Biochemist: A lone loop arginine stands out in an otherwise helical site on this Acidithiobacillus ATPase. The target sequence is: MTRDPWHYPRTDLADQYLKTLDIGLIKSLALFAQRRMGKTEFLRKDLVPAAEQAGYITIYVSLWESREDPEAVLLDAIQKAAEGEGYIPDIRRRLGRPGSKIGVGANAGTVGAQASWEQGTAEASNRMLDLRQWMNTLAQKKKPTLLLVDEIQSLADEKRYGALVAALRSALDKHGDQIKAVFTGSSSEGLQRMFQKEKAPLFQFSHQIPFPQMGPEFVWHMLRAFTNATQRQLNEAEAWQAFIDLALVPEHFRLMMANMIQLGSTDIATALREVKTAIQESAEYPSRWAELTPIDQAVLGIIVEGQKPYAQESRELIAQRMEIAAKGVTSGVIQRSITRMCTKGVIATTGNREYLVEDRAFAAWIEQAVLHN

The starting 67-residue minibinder is: MSEQEERAFEFGRRRYPGVSDELIRRLVAKAYDNVKIFYPEDTEENYLLLLVSAISYVNQELERRAR

This is the structural model for those sequences.
Amino acid sequence: MTRDPWHYPRTDLADQYLKTLDIGLIKSLALFAQRRMGKTEFLRKDLVPAAEQAGYITIYVSLWESREDPEAVLLDAIQKAAEGEGYIPDIRRRLGRPGSKIGVGANAGTVGAQASWEQGTAEASNRMLDLRQWMNTLAQKKKPTLLLVDEIQSLADEKRYGALVAALRSALDKHGDQIKAVFTGSSSEGLQRMFQKEKAPLFQFSHQIPFPQMGPEFVWHMLRAFTNATQRQLNEAEAWQAFIDLALVPEHFRLMMANMIQLGSTDIATALREVKTAIQESAEYPSRWAELTPIDQAVLGIIVEGQKPYAQESRELIAQRMEIAAKGVTSGVIQRSITRMCTKGVIATTGNREYLVEDRAFAAWIEQAVLHN
Amino acid sequence: MSEQEERAFEFGRRRYPGVSDELIRRLVAKAYDNVKIFYPEDTEENYLLLLVSAISYVNQELERRAR
């Protein structure tokens, strides 16, 4: 079959993740990757096929694409995988649904109202019992199962999804030899609520593993695809620098390639400028910057420059830029700024007072258009 | 005109104040039609391609006029 020539395969990475799970010591992985960094494409086009080739039954679920009802989407995907070998749900659970069941509570008015209320509660309990049974069914199959849940932070609302996540964790714990899991996310606040806070429903459940950024090999692959498609060649060093200028965001580099193909152009400098203009307009970067408070702008600038915001020299630089006394830039002031920006999803912690900007292209715009002269 | 087409037109007016509204609208419509050949949905990713295409068409037109 013809493969997508624009997909950059990371088969070695996929094999490494699968080997980590196959050793049996680690039964679940958690991947954090900023948006637009190629995570979903990797999962669908590299990890799923590699797992299938390795003999896994694969279940891929994107909770972002179904954010109105992520519970239903997750349960449906698990059910379909469990039932693919002839599993037939208990038919009695299906008979009493809207307009068809009169027997429950029909013999007593107040009891009938209570029975309807209890039936709604029983339906929720039945879904968790069904989940447990589907996971048991998967665990009895001859092939191991790999469950991939993309954008797990969609289940971070404990009030709405706490029972679901607890039931899922319990089933994965019970069946860890037969059912492996990969959870991914792009929201730092949501992932902290899922995995890192002591009362998080998945606290210490998954081994956190880095999802590496694309390097020059991605660019070389894209240039080969460009040459195969156009019979024209692009300068490698210039293309690599353009990718760096696009903050190593693969989707934006692809956008540049698509634009150049459409125009019949080999002029990387012009294409880069045009793509950057479109990106900042689409994402409204000047407005997003202007909405930050002066202290948030100063702290964010420090983070964008790759400096540690709590360091003495960073505090002095913040004070200088804001034209205030250095003693006015306390650890408390910086902590409140960081907390505010983390809550708003502007920055993410990588641990130990290290931070990154969640939107890499926004960081690049700040550095290039705001901080640079 | 779709919502994304209108967004791109308003951007073009702001970015290219010396270009007539009629020309901006025509070039944006051309860009929109070309994007929709392969990408029929109005996603944010497709809006980015629309913007890049529209910018490219306007720049080419301005270059042609300068010759």

How do they meet?

Structural biologist: Mainly through binder helix 3, which lies across target Leu255, Val275 and Ala278, with polar residues such as Gln262 and Glu274 alongside. All structures and outcomes here are computed predictions, so real binding may differ.

Biochemist: What does p.Leu49Met/p.Val52Trp do?

Structural biologist: On helix 3, Leu49 touches target Leu255 and Ala258, while Val52 nestles among Leu255, Asn259, Val275 and Ala278. The pair is predicted to weaken binding greatly, so the start remains the working design. No reliable complex emerges. Tryptophan is probably too bulky, though methionine could contribute.

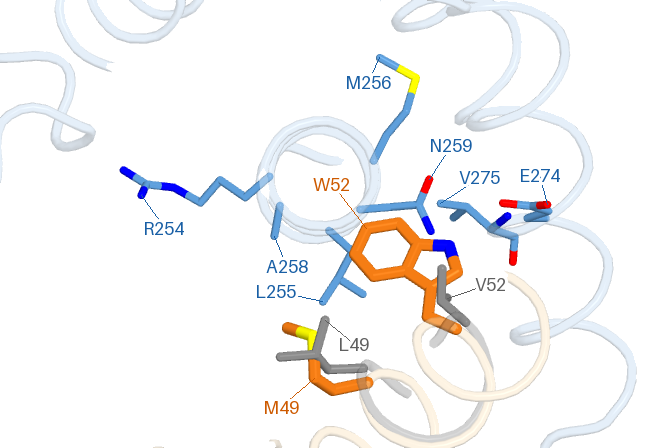
Binder swaps p.Leu49Met/p.Val52Trp near target Leu255, Ala258 and Val275, with old side chains gray, new ones orange and target residues blue. Throughout, dashed lines are the polar contacts of just the one model drawn; the text follows the consensus of the predictions, so the two can differ.

Biochemist: And p.Leu51Phe, on the same helix?

Structural biologist: Leu51 rests against target Ala278, Glu281 and Ser282. The swap is predicted to make little difference and is not kept. Phenylalanine retains only Ser282, but binder Asn34 and Phe38 now reach target Gln262, perhaps compensating.

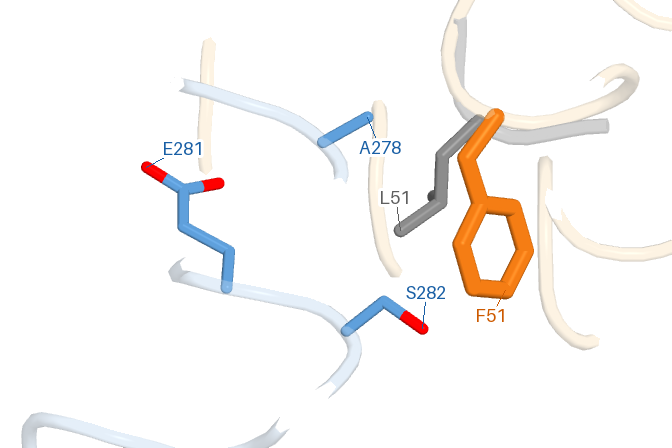
Binder swap p.Leu51Phe beside target Ala278, Glu281 and Ser282.

Biochemist: How about p.Leu48Phe/p.Gln60Val?

Structural biologist: Also on helix 3, Leu48 fits against target Leu255, Ala278, Ile279 and Ser282, while Gln60 only grazes Leu263. This design is expected to hurt badly and is dropped. It has no dependable placement. I suspect the rigid ring crowds its neighbors, but the swaps are not separated.

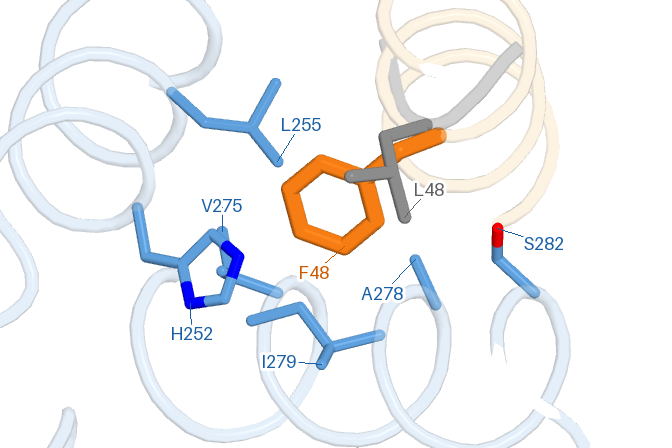
Binder swap p.Leu48Phe, overlaid on the earlier pose, near target Leu255, Ala278 and Ile279.

Biochemist: What happens with p.Leu48Tyr/p.Val52Asn?

Structural biologist: Both original side chains cover target Leu255 and Ala278. The combination is predicted to be severely damaging, so the working design stands. With no trustworthy complex, I can only infer that tyrosine is oversized, or that asparagine's amide sheds water without finding good partners.

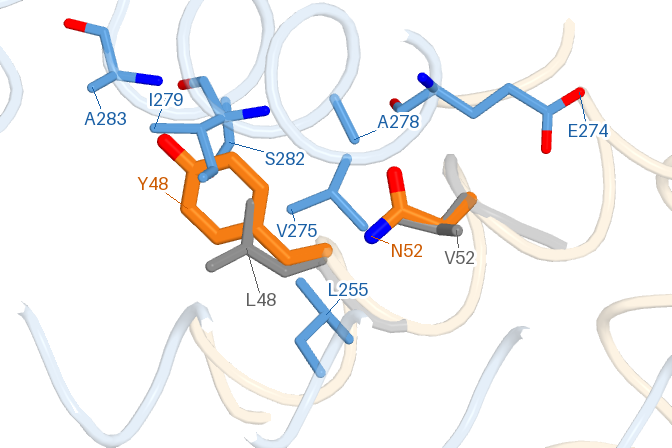
Binder swaps p.Leu48Tyr/p.Val52Asn, overlaid on the earlier pose, near target Leu255, Val275 and Ile279.

Biochemist: And p.Glu45Phe?

Structural biologist: Glu45, early in helix 3, has no lasting target contact. This swap is predicted to boost binding greatly and enters the working design. The ring lies against target Glu251, Arg254 and Leu255, and binder Leu49 gains Asn259. Charged side chains have nonpolar stems, which phenylalanine probably covers, while the swap also removes a negative charge near Glu251.

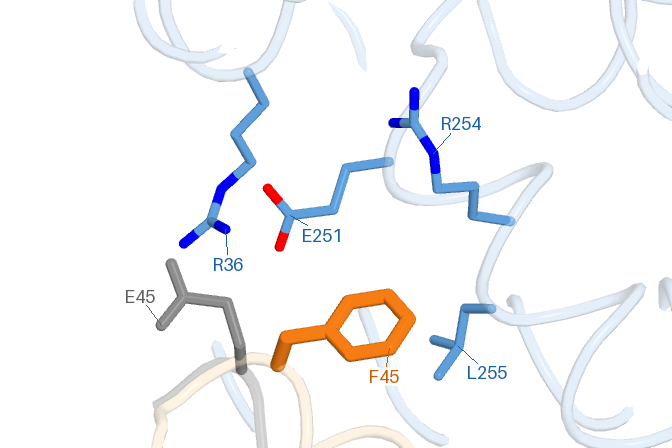
Binder swap p.Glu45Phe beside target Arg36, Glu251, Arg254 and Leu255.

Biochemist: From there, what does p.Val52Arg/p.Ile55Val give?

Structural biologist: Val52 now touches target Leu255, Asn259, Glu274 and Val275. Ile55, a turn along, meets Glu274, Thr277 and Ala278. Binding is predicted to diminish sharply, and neither swap stays. The binder cannot be placed with confidence, plausibly because a long, charged arginine does not fit valine's snug space.

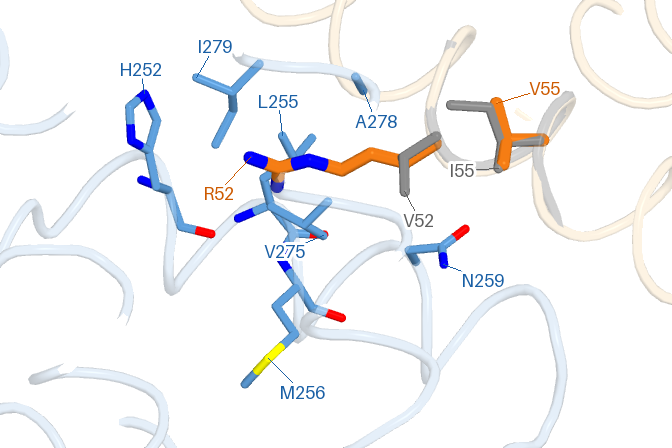
Binder swaps p.Val52Arg/p.Ile55Val, overlaid on the earlier pose, near target Leu255, Asn259 and Val275.

Biochemist: What about p.Leu48Ala/p.Val52Ala?

Structural biologist: In the working design, Leu48 touches only target Leu255, and Val52 sits as just described. Together the swaps are expected to help, and both carry forward. Ala48 keeps Leu255, Ala52 keeps Asn259 and Val275, and binder Tyr47 and Leu51 gain contact with target Ser282. Smaller side chains may let the helix settle differently, though neither swap can claim the credit alone.

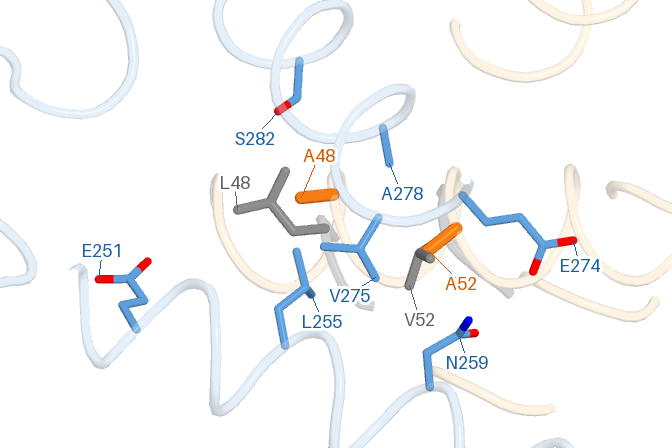
Binder swaps p.Leu48Ala/p.Val52Ala among target Leu255, Asn259, Val275 and Ser282.

Biochemist: And p.Phe45Glu in that background?

Structural biologist: Phe45 covers target Glu251, Arg254 and Leu255. Restoring glutamate is predicted to weaken binding drastically, so phenylalanine stays. No convincing bound arrangement remains, suggesting that this trimmed interface leans heavily on the ring.

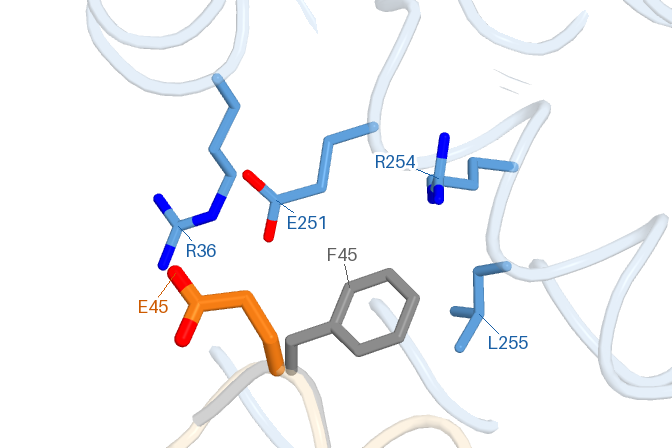
Binder swap p.Phe45Glu, overlaid on the earlier pose, near target Glu251, Arg254 and Leu255.

Biochemist: How does p.Arg7Lys/p.Ala48Ile fare?

Structural biologist: Arg7, on helix 1, brushes target Ser282 and Glu284, and Ala48 touches Leu255. The pair is predicted to be advantageous and gives the new working design. Lys7 makes no steady contact, whereas Ile48 spans target Leu255, Ala278, Ile279 and Ser282. Binder Asn34 and Phe38 engage target Gln262, and Tyr39 reaches Ala258, although some helix 3 contacts lapse. Isoleucine filling the hydrophobic patch is the likelier cause, but its effect is not isolated.

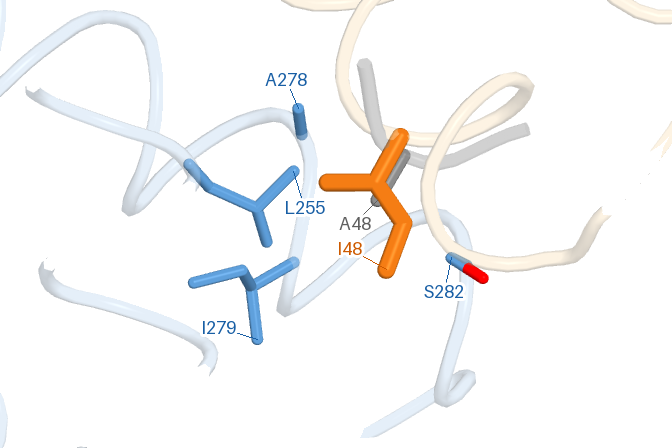
Binder swap p.Ala48Ile among target Leu255, Ala278, Ile279 and Ser282.

Biochemist: What of p.Val35Thr/p.Phe45Glu?

Structural biologist: Val35, on helix 2, skims target Gln262, while Phe45 now reaches Ala258 as well as its earlier partners. This design is expected to hurt and is set aside. Thr35 stays peripheral. Glu45 touches target Glu251 and Leu255 but brings like charges together, so repulsion and lost ring packing are the probable costs.

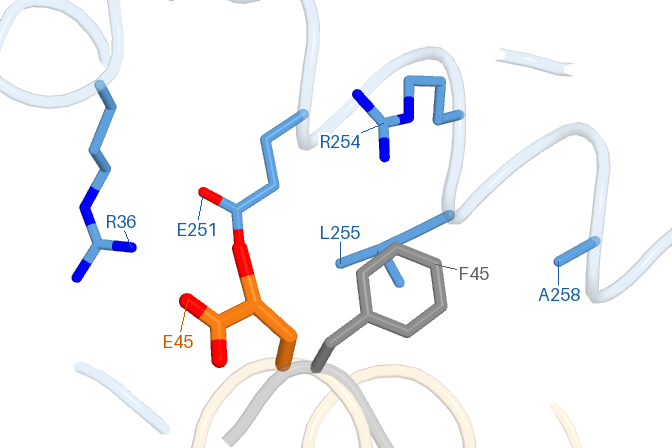
Binder swap p.Phe45Glu beside target Glu251, Arg254, Leu255 and Ala258.

Biochemist: And p.Val35Thr/p.Ala54Phe?

Structural biologist: Val35 has that same glancing contact, and Ala54 on helix 3 has no stable target partner. These swaps are predicted to be tolerated without clear gain, leaving the working design unchanged. Thr35 still skims target Gln262 and Phe54 finds no partner, while contacts elsewhere come and go. Both positions probably lie outside the main binding face.

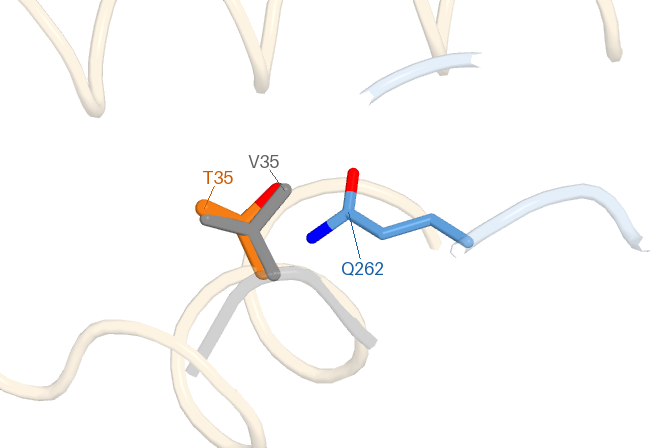
Binder swap p.Val35Thr near target Gln262.

Biochemist: What comes of p.Tyr47His/p.Tyr57Ile?

Structural biologist: These helix 3 tyrosines lean on target Ser282 and Leu263, respectively. Replacing both is predicted to diminish binding, so they stay. Ile57 still reaches Leu263, but His47 loses Ser282, and binder Asn34 loses its hydrogen bond to the target's Gln262 backbone. Those losses may matter, though other contacts form and the cause is unsettled.

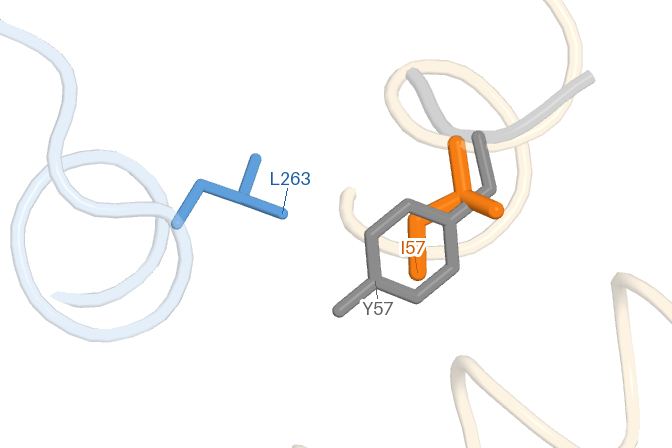
Binder swap p.Tyr57Ile beside target Leu263.

Biochemist: What about p.Phe45Glu alone, with Ile48 present?

Structural biologist: Phe45 again starts against target Glu251, Arg254, Leu255 and Ala258. The swap is predicted to be damaging and is not adopted. Glu45 sits near the like charge of Glu251 and gives up Arg254 and Ala258, while binder Asn34, Phe38 and Tyr39 lose contacts too. The penalty is milder than in the Ala48 design, perhaps because Ile48 helps hold the helix in place.

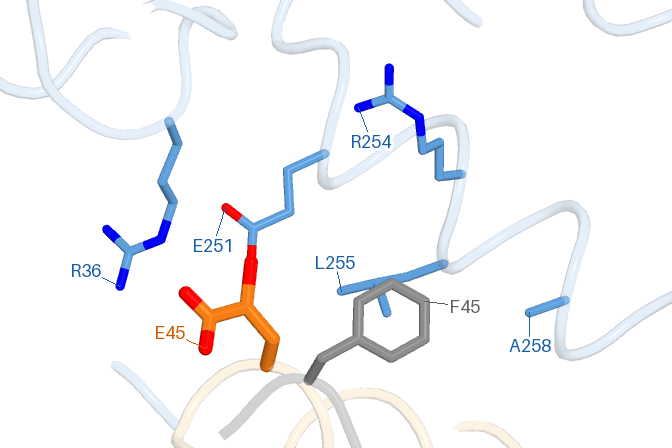
Binder swap p.Phe45Glu near target Arg36, Glu251, Arg254 and Leu255.

Biochemist: And p.Ile48Val/p.Ile55Val?

Structural biologist: Ile48 touches target Leu255, Ala278, Ile279 and Ser282, and Ile55 touches Glu274 and Thr277. Predicted binding is about unchanged, so the working design keeps both isoleucines. Val48 loses Ser282, Val55 loses Thr277, and binder Glu44 loses its salt bridge to target Arg36. Val48 retains its hydrophobic partners, which may suffice. Tolerance of Val55 also points to Arg52 as the earlier problem.

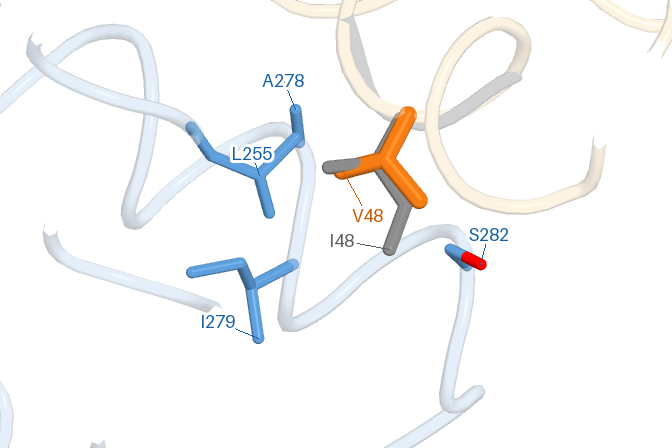
Binder swap p.Ile48Val among target Leu255, Ala278, Ile279 and Ser282.

Biochemist: How about p.Phe45Trp/p.Ala52Thr?

Structural biologist: Phe45 occupies its patch around target Leu255, and Ala52 meets Glu274 and Val275. This pairing is expected to hurt and is not retained. Trp45 keeps the ring's contacts and adds a hydrogen bond to the target's Glu251 backbone, while Thr52 adds Asn259. Yet binder Asn34, Phe38 and Tyr39 lose their contacts, so extra bulk at either position may shift helix 2 and the following loop.

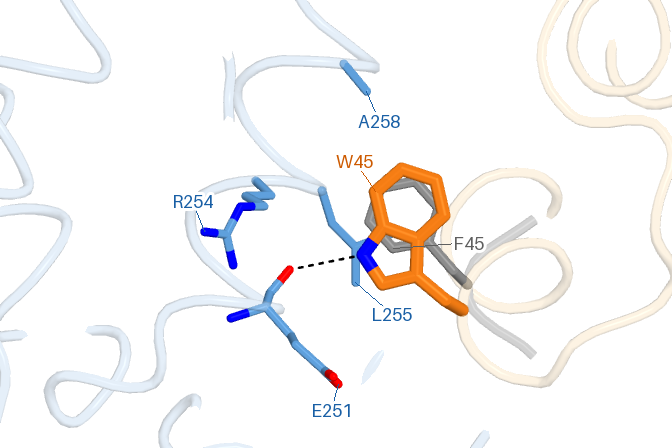
Binder swap p.Phe45Trp beside target Glu251, Arg254, Leu255 and Ala258.

Biochemist: Which design ranks best overall?

Structural biologist: The one carrying p.Arg7Lys/p.Glu45Phe/p.Leu48Ile/p.Val52Ala, a combination predicted to strengthen binding greatly over the start. Its sequence is: MSEQEEKAFEFGRRRYPGVSDELIRRLVAKAYDNVKIFYPEDTEFNYILLLASAISYVNQELERRAR

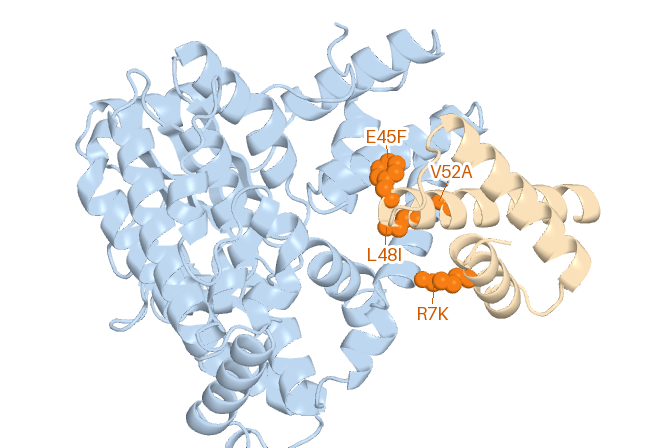
The whole final complex, with the target pale blue, the binder pale orange and side chains that differ from the start as orange spheres.

Biochemist: So what does this target want from a binder?

Structural biologist: The predictions favor a helix with carefully sized nonpolar side chains. Phenylalanine at binder position 45, over target Glu251, Arg254 and Leu255, has the clearest support. Paired swaps suggest isoleucine or valine at 48, against Leu255, Ala278 and Ile279, and a small alanine at 52, against Val275.

Around that core, the favored design keeps Tyr47 and Tyr57, hydrogen bonds from Asn34 and Ser53 to target Gln262 and from Ser56 to target Glu274, and salt bridges from Arg14 and Glu44 to target Glu281 and Arg36. The predictions disfavor glutamate at 45 and, less certainly, aromatic rings at 48, bulky or polar residues at 52, and replacing both tyrosines together.